Designing a nanobody against a bacterial SnoaL-like polyketide cyclase

The target is a bacterial SnoaL-like polyketide cyclase, possibly a single domain of it: MKVSALELTQLFIEEAFNKGNLSALDKIIHPNYLYRSPGNEVKGIDELKAFISAFRHGFPDLSLKIDDQVFAEDKACTSFTLTGTHMEEFMGIPATNRQVNVHGIVMSRFQDNKILEDWEVLDELSLLQQLGVVPDLS

The starting nanobody, numbered sequentially rather than by an antibody scheme: EVQLVESGGGLVQPGGSLRLSCVGSGRLDRGYQLGWYRQAPGQEPEFLARINGFGLAIYADSVKGRFTISRDLAKSTVYLQMDYLKPEDTAVYYCNARKLGSDDDAWGQGTQVTVSS

The two are predicted to dock like this:
């Protein structure tokens, strides 16, 4: 039975990111999973779980809102907004208690009814600037 | 491509500490993500920690709070400080360098860490 690209993307965002149900990833992430963004490459489900856990630990109220989606046969493109409050240590950054609101787009490719690849642009510079740990340019 | 050499492994008692080092043969600039993995006999490799080009680090739950990854770009070196070591931390530890956009990671040869009373 084939699970749709829509269902896989929604399970990934809602269960793993929004609810913190990282065990759900075992059913939807391909063994050869590769995530790529300008600042990060994540290979395999264990690294992916650690990556998501870092965000949820730093931002316990983390919320990803899907703003728009475009689907193709083996691909989906999802536009989203990430919000949260930096209440705990995040990737080595001590809590700032600042709120963040950043936009991202992820292109997912599917194989064997699982998410095989994610190409993401998350506005990581804006995130770090909103946390006050990277100076504004100029 | 870059070659990696780990050092700092050894025998340590439970509760003890070790610092692993990994030196790159070439320049490990901000285009690299640097990481540590381990493998115990008969088990799959385990991800431990990774630090990206901006200096942001992530950790596996099994070591968060006990292990700290850091880097020195001038020395092309990545470190893993391991505190409060347990017998289950016994493994061969590997460092890894991942250049963004590359299909192939660079891996060290590994260094043995043994935690035994």
């Amino acid at each position: 039975m084939k699970v749709s690209a829509l269902e896989l993307t929604q399970l990934f965002i809602e269960e793993a990111f929004n609810k913190g149900n990282l065990s759900a990833l075992d059913k939807i992430i391909h063994p050869n999973y590769l995530y790529r963004s300008p600042g990060n490459e994540v290979k395999g489900i264990d690294e992916l779980k650690a990556f998501i856990s870092a965000f949820r630990h730093g931002f316990p109220d983390l919320s990803l809102k899907i703003d728009d989606q475009v689907f193709a046969e083996d691909k989906a493109c999802t536009s989203f907004t990430l919000t949260g409050t930096h209440m705990e240590e995040f990737m080595g950054i001590p809590a700032t208690n600042r709120q963040v609101n950043v936009h991202g787009i992820v292109m997912s490719r599917f194989q064997d009814n699982k998410i095989l690849e994610d190409w993401e642009v998350l506005d990581e510079l804006s995130l770090l600037q909103q946390l006050g740990v990277v100076p504004d340019l100029s | 491509e870059v070659q990696l050499v780990e050092s700092g492994g050894g025998l340590v008692q439970p509760g003890g500490s070790l610092r692993l080092s990994c030196v790159g043969s070439g320049r490990l600039d901000r285009g690299y993500q640097l990481g540590w993995y381990r493998q115990a006999p008969g088990q799959e490799p385990e991800f431990l920690a990774r630090i990206n080009g901006f200096g942001l680090a992530i950790y596996a739950d099994s070591v968060k709070g006990r292990f700290t990854i850091s880097r020195d770009l001038a020395k092309s070196t990545v470190y893993l400080q391991m505190d409060y070591l347990k017998p289950e931390d016994t493994a061969v530890y590997y460092c890894n360098a991942r250049k963004l956009g590359s299909d192939d990671d660079a891996w060290g040869q590994g260094t043995q860490v043994t935690v035994s009373s």

All structures and outcomes here are computed predictions, unverified by measurement.

The starting nanobody is the first incumbent, the design to beat. In its CDR3 loop, G101 and D103 hydrogen-bond through their backbones to target strand residues E41 and K43, respectively. Is the G101M/D103Y mutant predicted to hold the target more tightly? Seemingly not; its grip loosens greatly, and no reliable binding arrangement emerges. Bulky side chains may disturb a loop that binds through its backbone, though either substitution could be responsible.

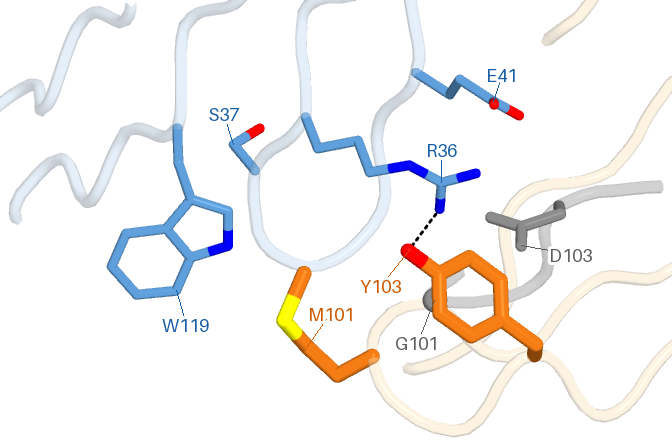
G101M and D103Y with target R36, S37, E41 and W119, showing old side chains in gray, new ones in orange and target residues in blue. The close-ups each come from a single predicted structure, whose polar contacts are dashed; a bond that most other predictions lack is treated as absent in the text.

Also in CDR3, S102 grazes target R36 and E41, while D105 forms a salt bridge with target K43. Compared with the incumbent, does S102K/D105W improve predicted binding? No, it declines sharply, leaving the nanobody's placement uncertain. Removing an acid and adding a base plausibly suits this spot poorly, given the positive charges on R36 and K43.

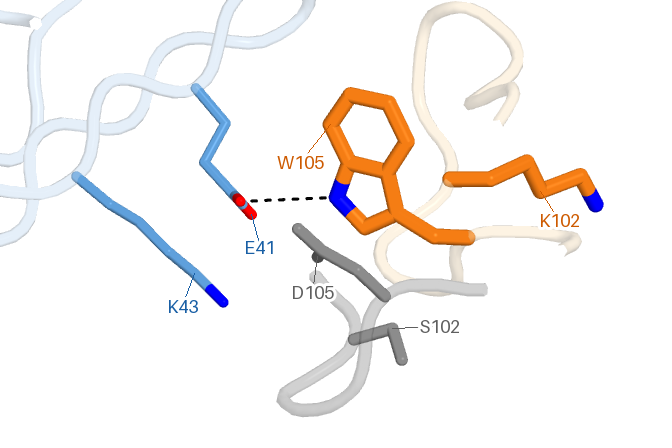
S102K and D105W with target E41 and K43.

L56 in CDR2 rests against the target's hydrophobic M91, I93 and L128, and D105 pairs with target K43. Is L56A/D105Y a stronger binder in the model? No, it is far weaker, with no dependable pose. Alanine offers little hydrophobic surface and tyrosine lacks the negative charge, so both regions may suffer.

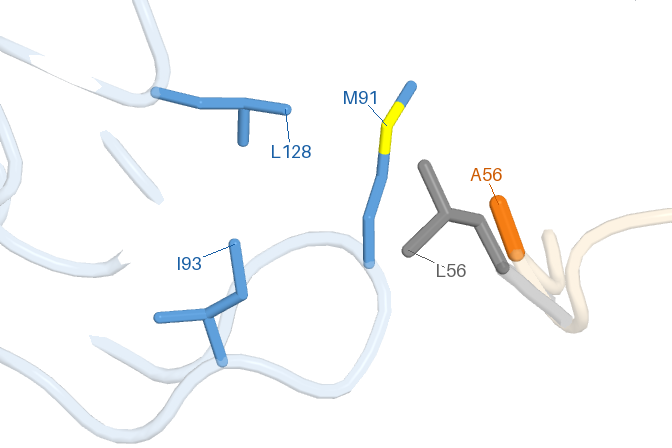
L56A with target M91, I93 and L128.

R50 in CDR2 and R98 in CDR3 both form salt bridges with the target's helical E47. R98 also lies against target E41 and K43 and hydrogen-bonds to the E41 backbone. Does R50H/R98M lose or gain predicted affinity? It loses a great deal, and the complex cannot be placed with confidence. Depriving E47 of both positive partners at once is a possible cause.

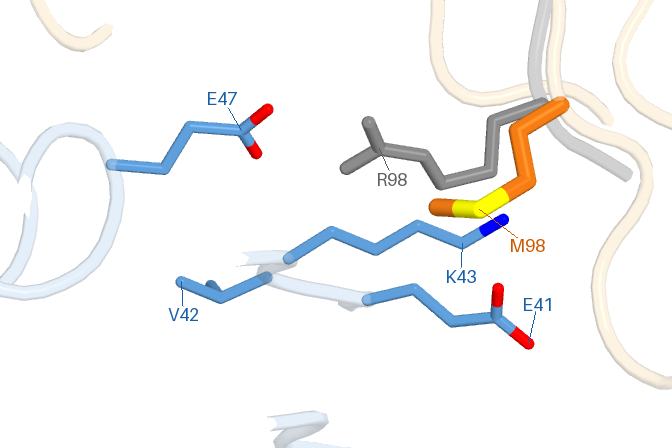
R98M overlaid on the incumbent's pose, with target E41, V42, K43 and E47.

In CDR2, L56 contacts target M91, I93 and L128, and I58 contacts target F51 and M91. Is modelled binding gained or reduced with L56M/I58V? Gained, so this mutant becomes the incumbent. M56 lies against target F90 and M91, and V58 meets target A50, F51, A54 and M91, while the nanobody's R98 stops packing against E41. A flexible methionine and a smaller valine may fit this hydrophobic patch better, although their contributions cannot be separated.

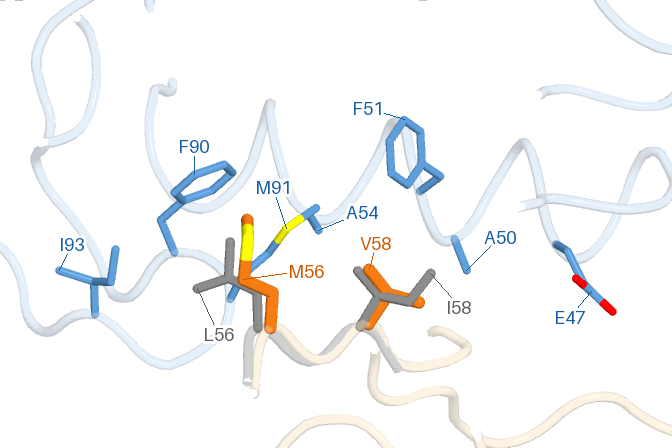
L56M and I58V with target E47, A50, F51, A54, F90, M91 and I93.

R98 still bonds to target E47 and the E41 backbone, and D105 to target K43. Should R98Y/D105S hold on more tightly, according to the model? Seemingly not; its grip is far looser, and no convincing pose remains. Neither replacement is charged, so losing the salt bridges is a likely explanation.

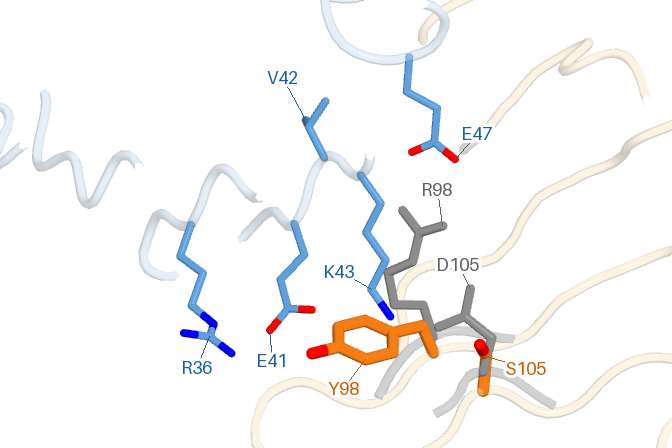
R98Y and D105S overlaid on the incumbent's pose, with target R36, E41, V42, K43 and E47.

G55 in CDR2 just brushes target M91, and V58 sits among target A50, F51, A54 and M91. Does G55A/V58E improve on the incumbent's computed binding? No, it falls steeply, and the binding mode becomes unclear. Glutamate would bring a charge into a hydrophobic patch near the target's acidic E47, and alanine may restrict the loop's turn.

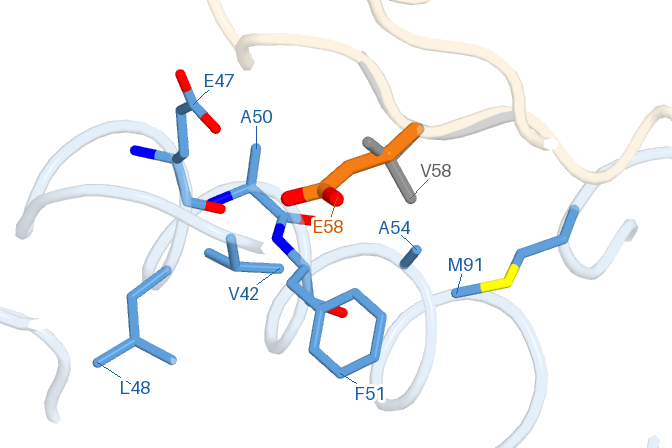
V58E overlaid on the incumbent's pose, with target V42, E47, L48, A50, F51, A54 and M91.

F54 in CDR2 has no lasting contact with the target. Is F54R predicted to be a stronger binder? No, it binds about as well, and the incumbent stays. The arginine forms a salt bridge with target E124, but such a pair may barely repay the cost of shedding water and immobilizing a long side chain.

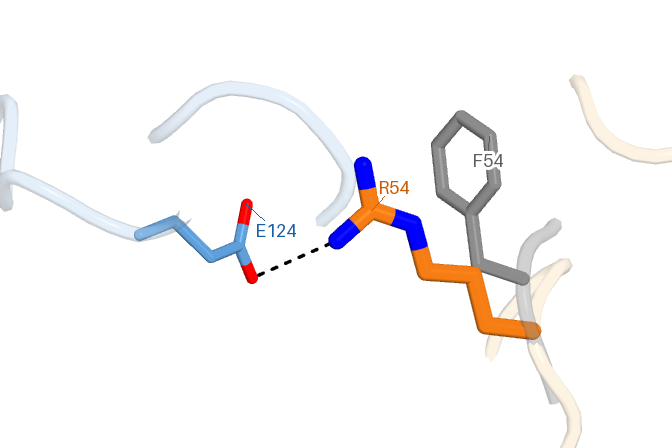
F54R with target E124.

K99 in CDR3 only skims target E41. Does K99Y lose or gain computed affinity? It loses affinity. Tyrosine skims E41 just as lightly, while the nanobody's R98 picks up packing against E41 and its L100 gives that contact up. These shifts do not clearly explain the loss, though lysine's charge may help near the acid.

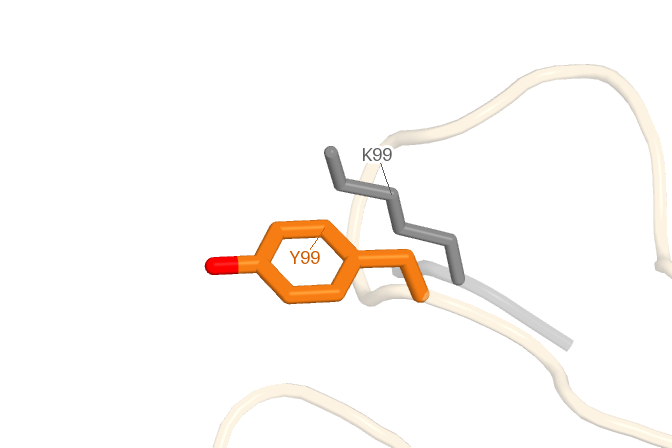
Close-up of K99Y.

Q33 in CDR1 lies against target N40 and E41 and hydrogen-bonds to the E41 backbone, while M56 contacts target F90 and M91. Is predicted binding gained or reduced with Q33L/M56L? Greatly reduced. L33 keeps the packing but cannot make the hydrogen bond, and L56 trades F90 for target I93. The nanobody's N52 and R98 also lose hydrogen bonds to target N40 and E41, respectively, which suggests a weakened polar network.

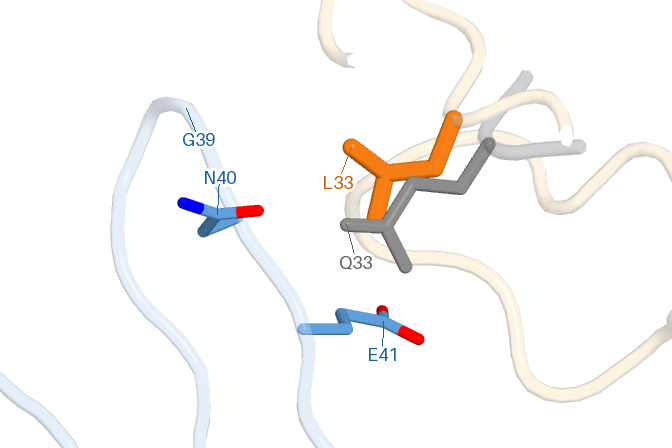
Q33L with target G39, N40 and E41.

R50 in CDR2 makes a salt bridge with target E47. Is the R50Y mutant expected to hold on more tightly? Seemingly yes, and it becomes the incumbent. The tyrosine only lightly touches target N40, E41, V42 and F51, but its neighbors shift. N52 now packs against target N40, G53 makes a backbone hydrogen bond with target G39, and F54 rests on G39, while Q33 and V58 shed some packing. The gain may come from this reseating of CDR2. The old salt bridge appears dispensable, at least with R98 present.

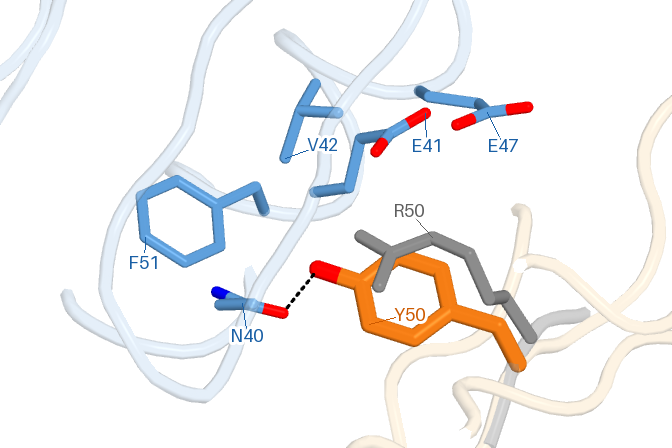
R50Y with target N40, E41, V42, E47 and F51.

Q33 packs against target E41 and bonds to its backbone, and M56 now touches target F90, M91 and L128. Does Q33E/M56L improve predicted binding over the incumbent? No, it declines severely, with no trustworthy pose. Glutamate lacks glutamine's hydrogen-bond donor and could repel E41, although the leucine may share the blame.

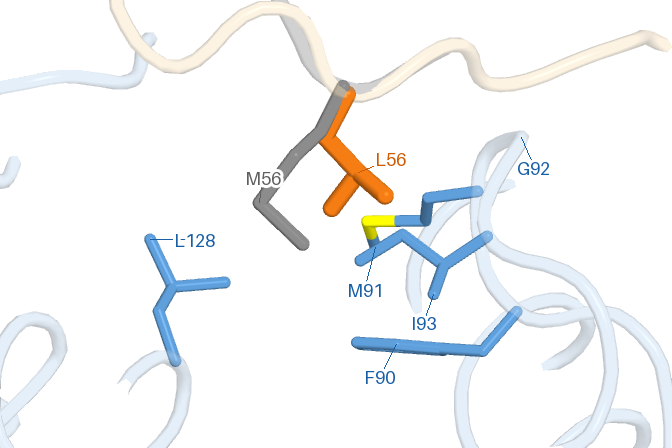
M56L overlaid on the incumbent's pose, with target F90, M91, G92, I93 and L128.

N52 in CDR2 rests on target N40, and D105 pairs with target K43 while sitting near the like-charged target E41. Is N52D/D105Y a stronger binder by prediction? No, it is weaker. D52 still rests on N40, and Y105 packs against and hydrogen-bonds to E41, but both it and the nanobody's R98 lose contact with K43. The new contacts may not make up for the salt bridge, or the charge added at 52 may be unwelcome.

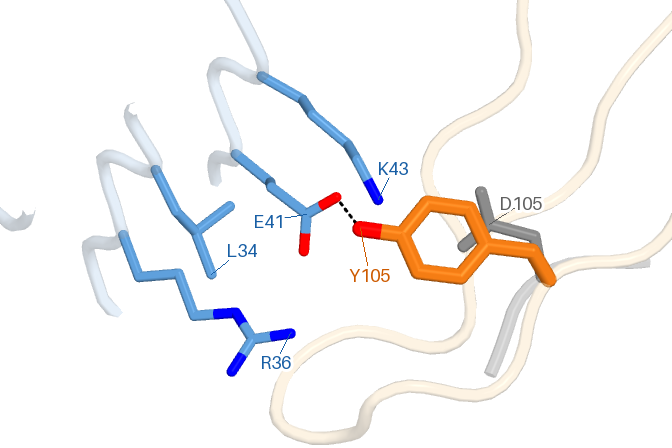
D105Y with target L34, R36, E41 and K43.

Q33 still lies against target E41, hydrogen-bonded to its backbone. Does Q33H lose or gain modelled affinity? It loses affinity. Histidine preserves both interactions, and the nanobody even adds packing against target D46 and P38, so the contacts leave the decline unexplained. The rigid ring may simply fit less comfortably than glutamine.

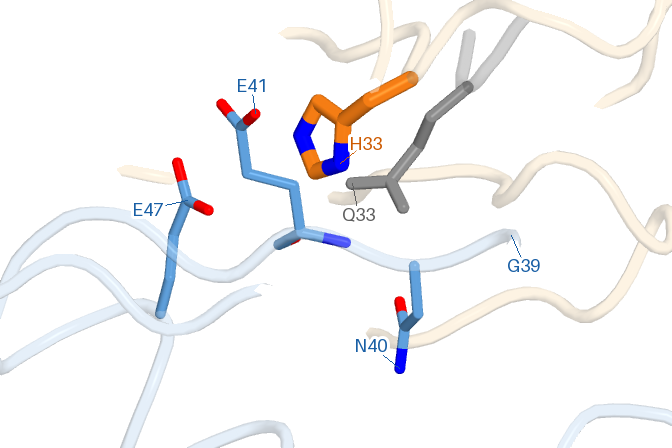
Q33H with target G39, N40, E41 and E47.

Q33 bonds to the target's E41 backbone, and V58 touches target A50 and M91. Is computed binding gained or reduced with Q33L/V58I? Reduced, by a wide margin. L33 packs against target N40 and E41 without the hydrogen bond, and I58 exchanges M91 for target F51. The nanobody's A57 also loses its backbone hydrogen bond to M91. Either lost bond could contribute.

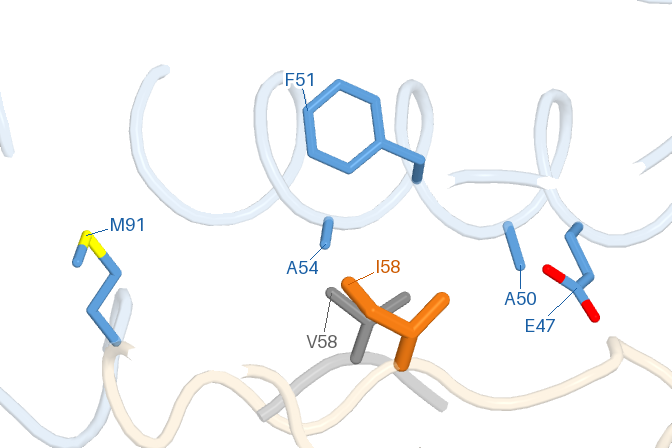
V58I with target E47, A50, F51, A54 and M91.

A57 in CDR2 bonds backbone to backbone with target M91, and D105 pairs with target K43 close to target E41. Is A57T/D105E predicted to grip more tightly? Seemingly yes, making it the incumbent. T57 keeps the backbone bond, and E105 keeps the salt bridge without the close approach to E41. The longer acid may reach K43 with less repulsion, and threonine may favor an extended backbone, but neither is tested alone.

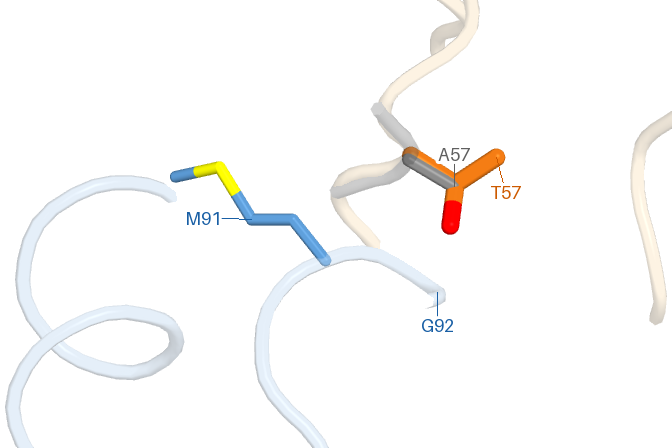
A57T with target M91 and G92.

That mutant is the best design overall. It carries R50Y, L56M, A57T, I58V and D105E, and is predicted to bind far better than the starting nanobody, with a confidently modelled interface: EVQLVESGGGLVQPGGSLRLSCVGSGRLDRGYQLGWYRQAPGQEPEFLAYINGFGMTVYADSVKGRFTISRDLAKSTVYLQMDYLKPEDTAVYYCNARKLGSDDEAWGQGTQVTVSS

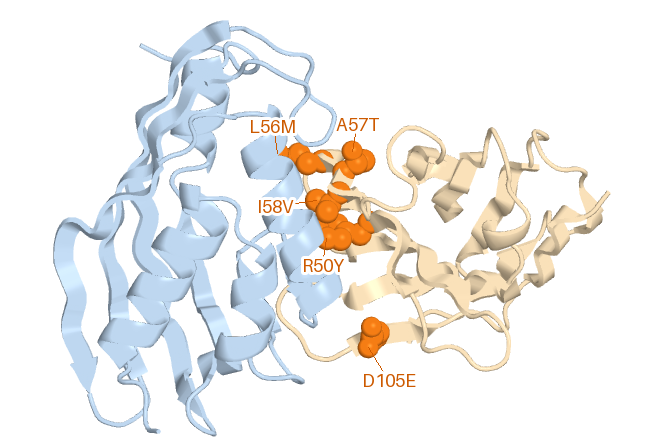
The whole final complex, with the target in pale blue, the nanobody in pale orange and side chains that differ from the start as orange spheres.

Along the target's G39 to K43 stretch, the predictions favor hydrogen-bonding partners. Glutamine at nanobody position 33 bonds to the E41 backbone, and fares better than histidine or any mutant carrying leucine or glutamate there. Y50 and N52 bond to target N40 in the final complex, the G53 backbone bonds to target G39, and L100 covers both target residues.

Around this stretch, the predictions favor complementary charge: arginine at 98 for target E41 and E47, an acid at 105 for target K43, and D103 for target R36. Framework residues add support, with Y37 bonding to target E47, F47 resting on target E47 and A50, and K64 pairing with target E89. At the hydrophobic patch around target F90, M91 and A50, they favor methionine at 56 together with valine at 58, flanking a backbone bond from residue 57 to M91.

The predictions discourage replacing K99 with tyrosine and, on evidence from paired substitutions only, removing the charge at 98 or 105, adding bulk at 101 and 103, shrinking 56 to alanine or placing an acid at 58. A salt bridge does not guarantee a predicted gain: adding one at 54 changes little, while giving one up for tyrosine at 50 helps.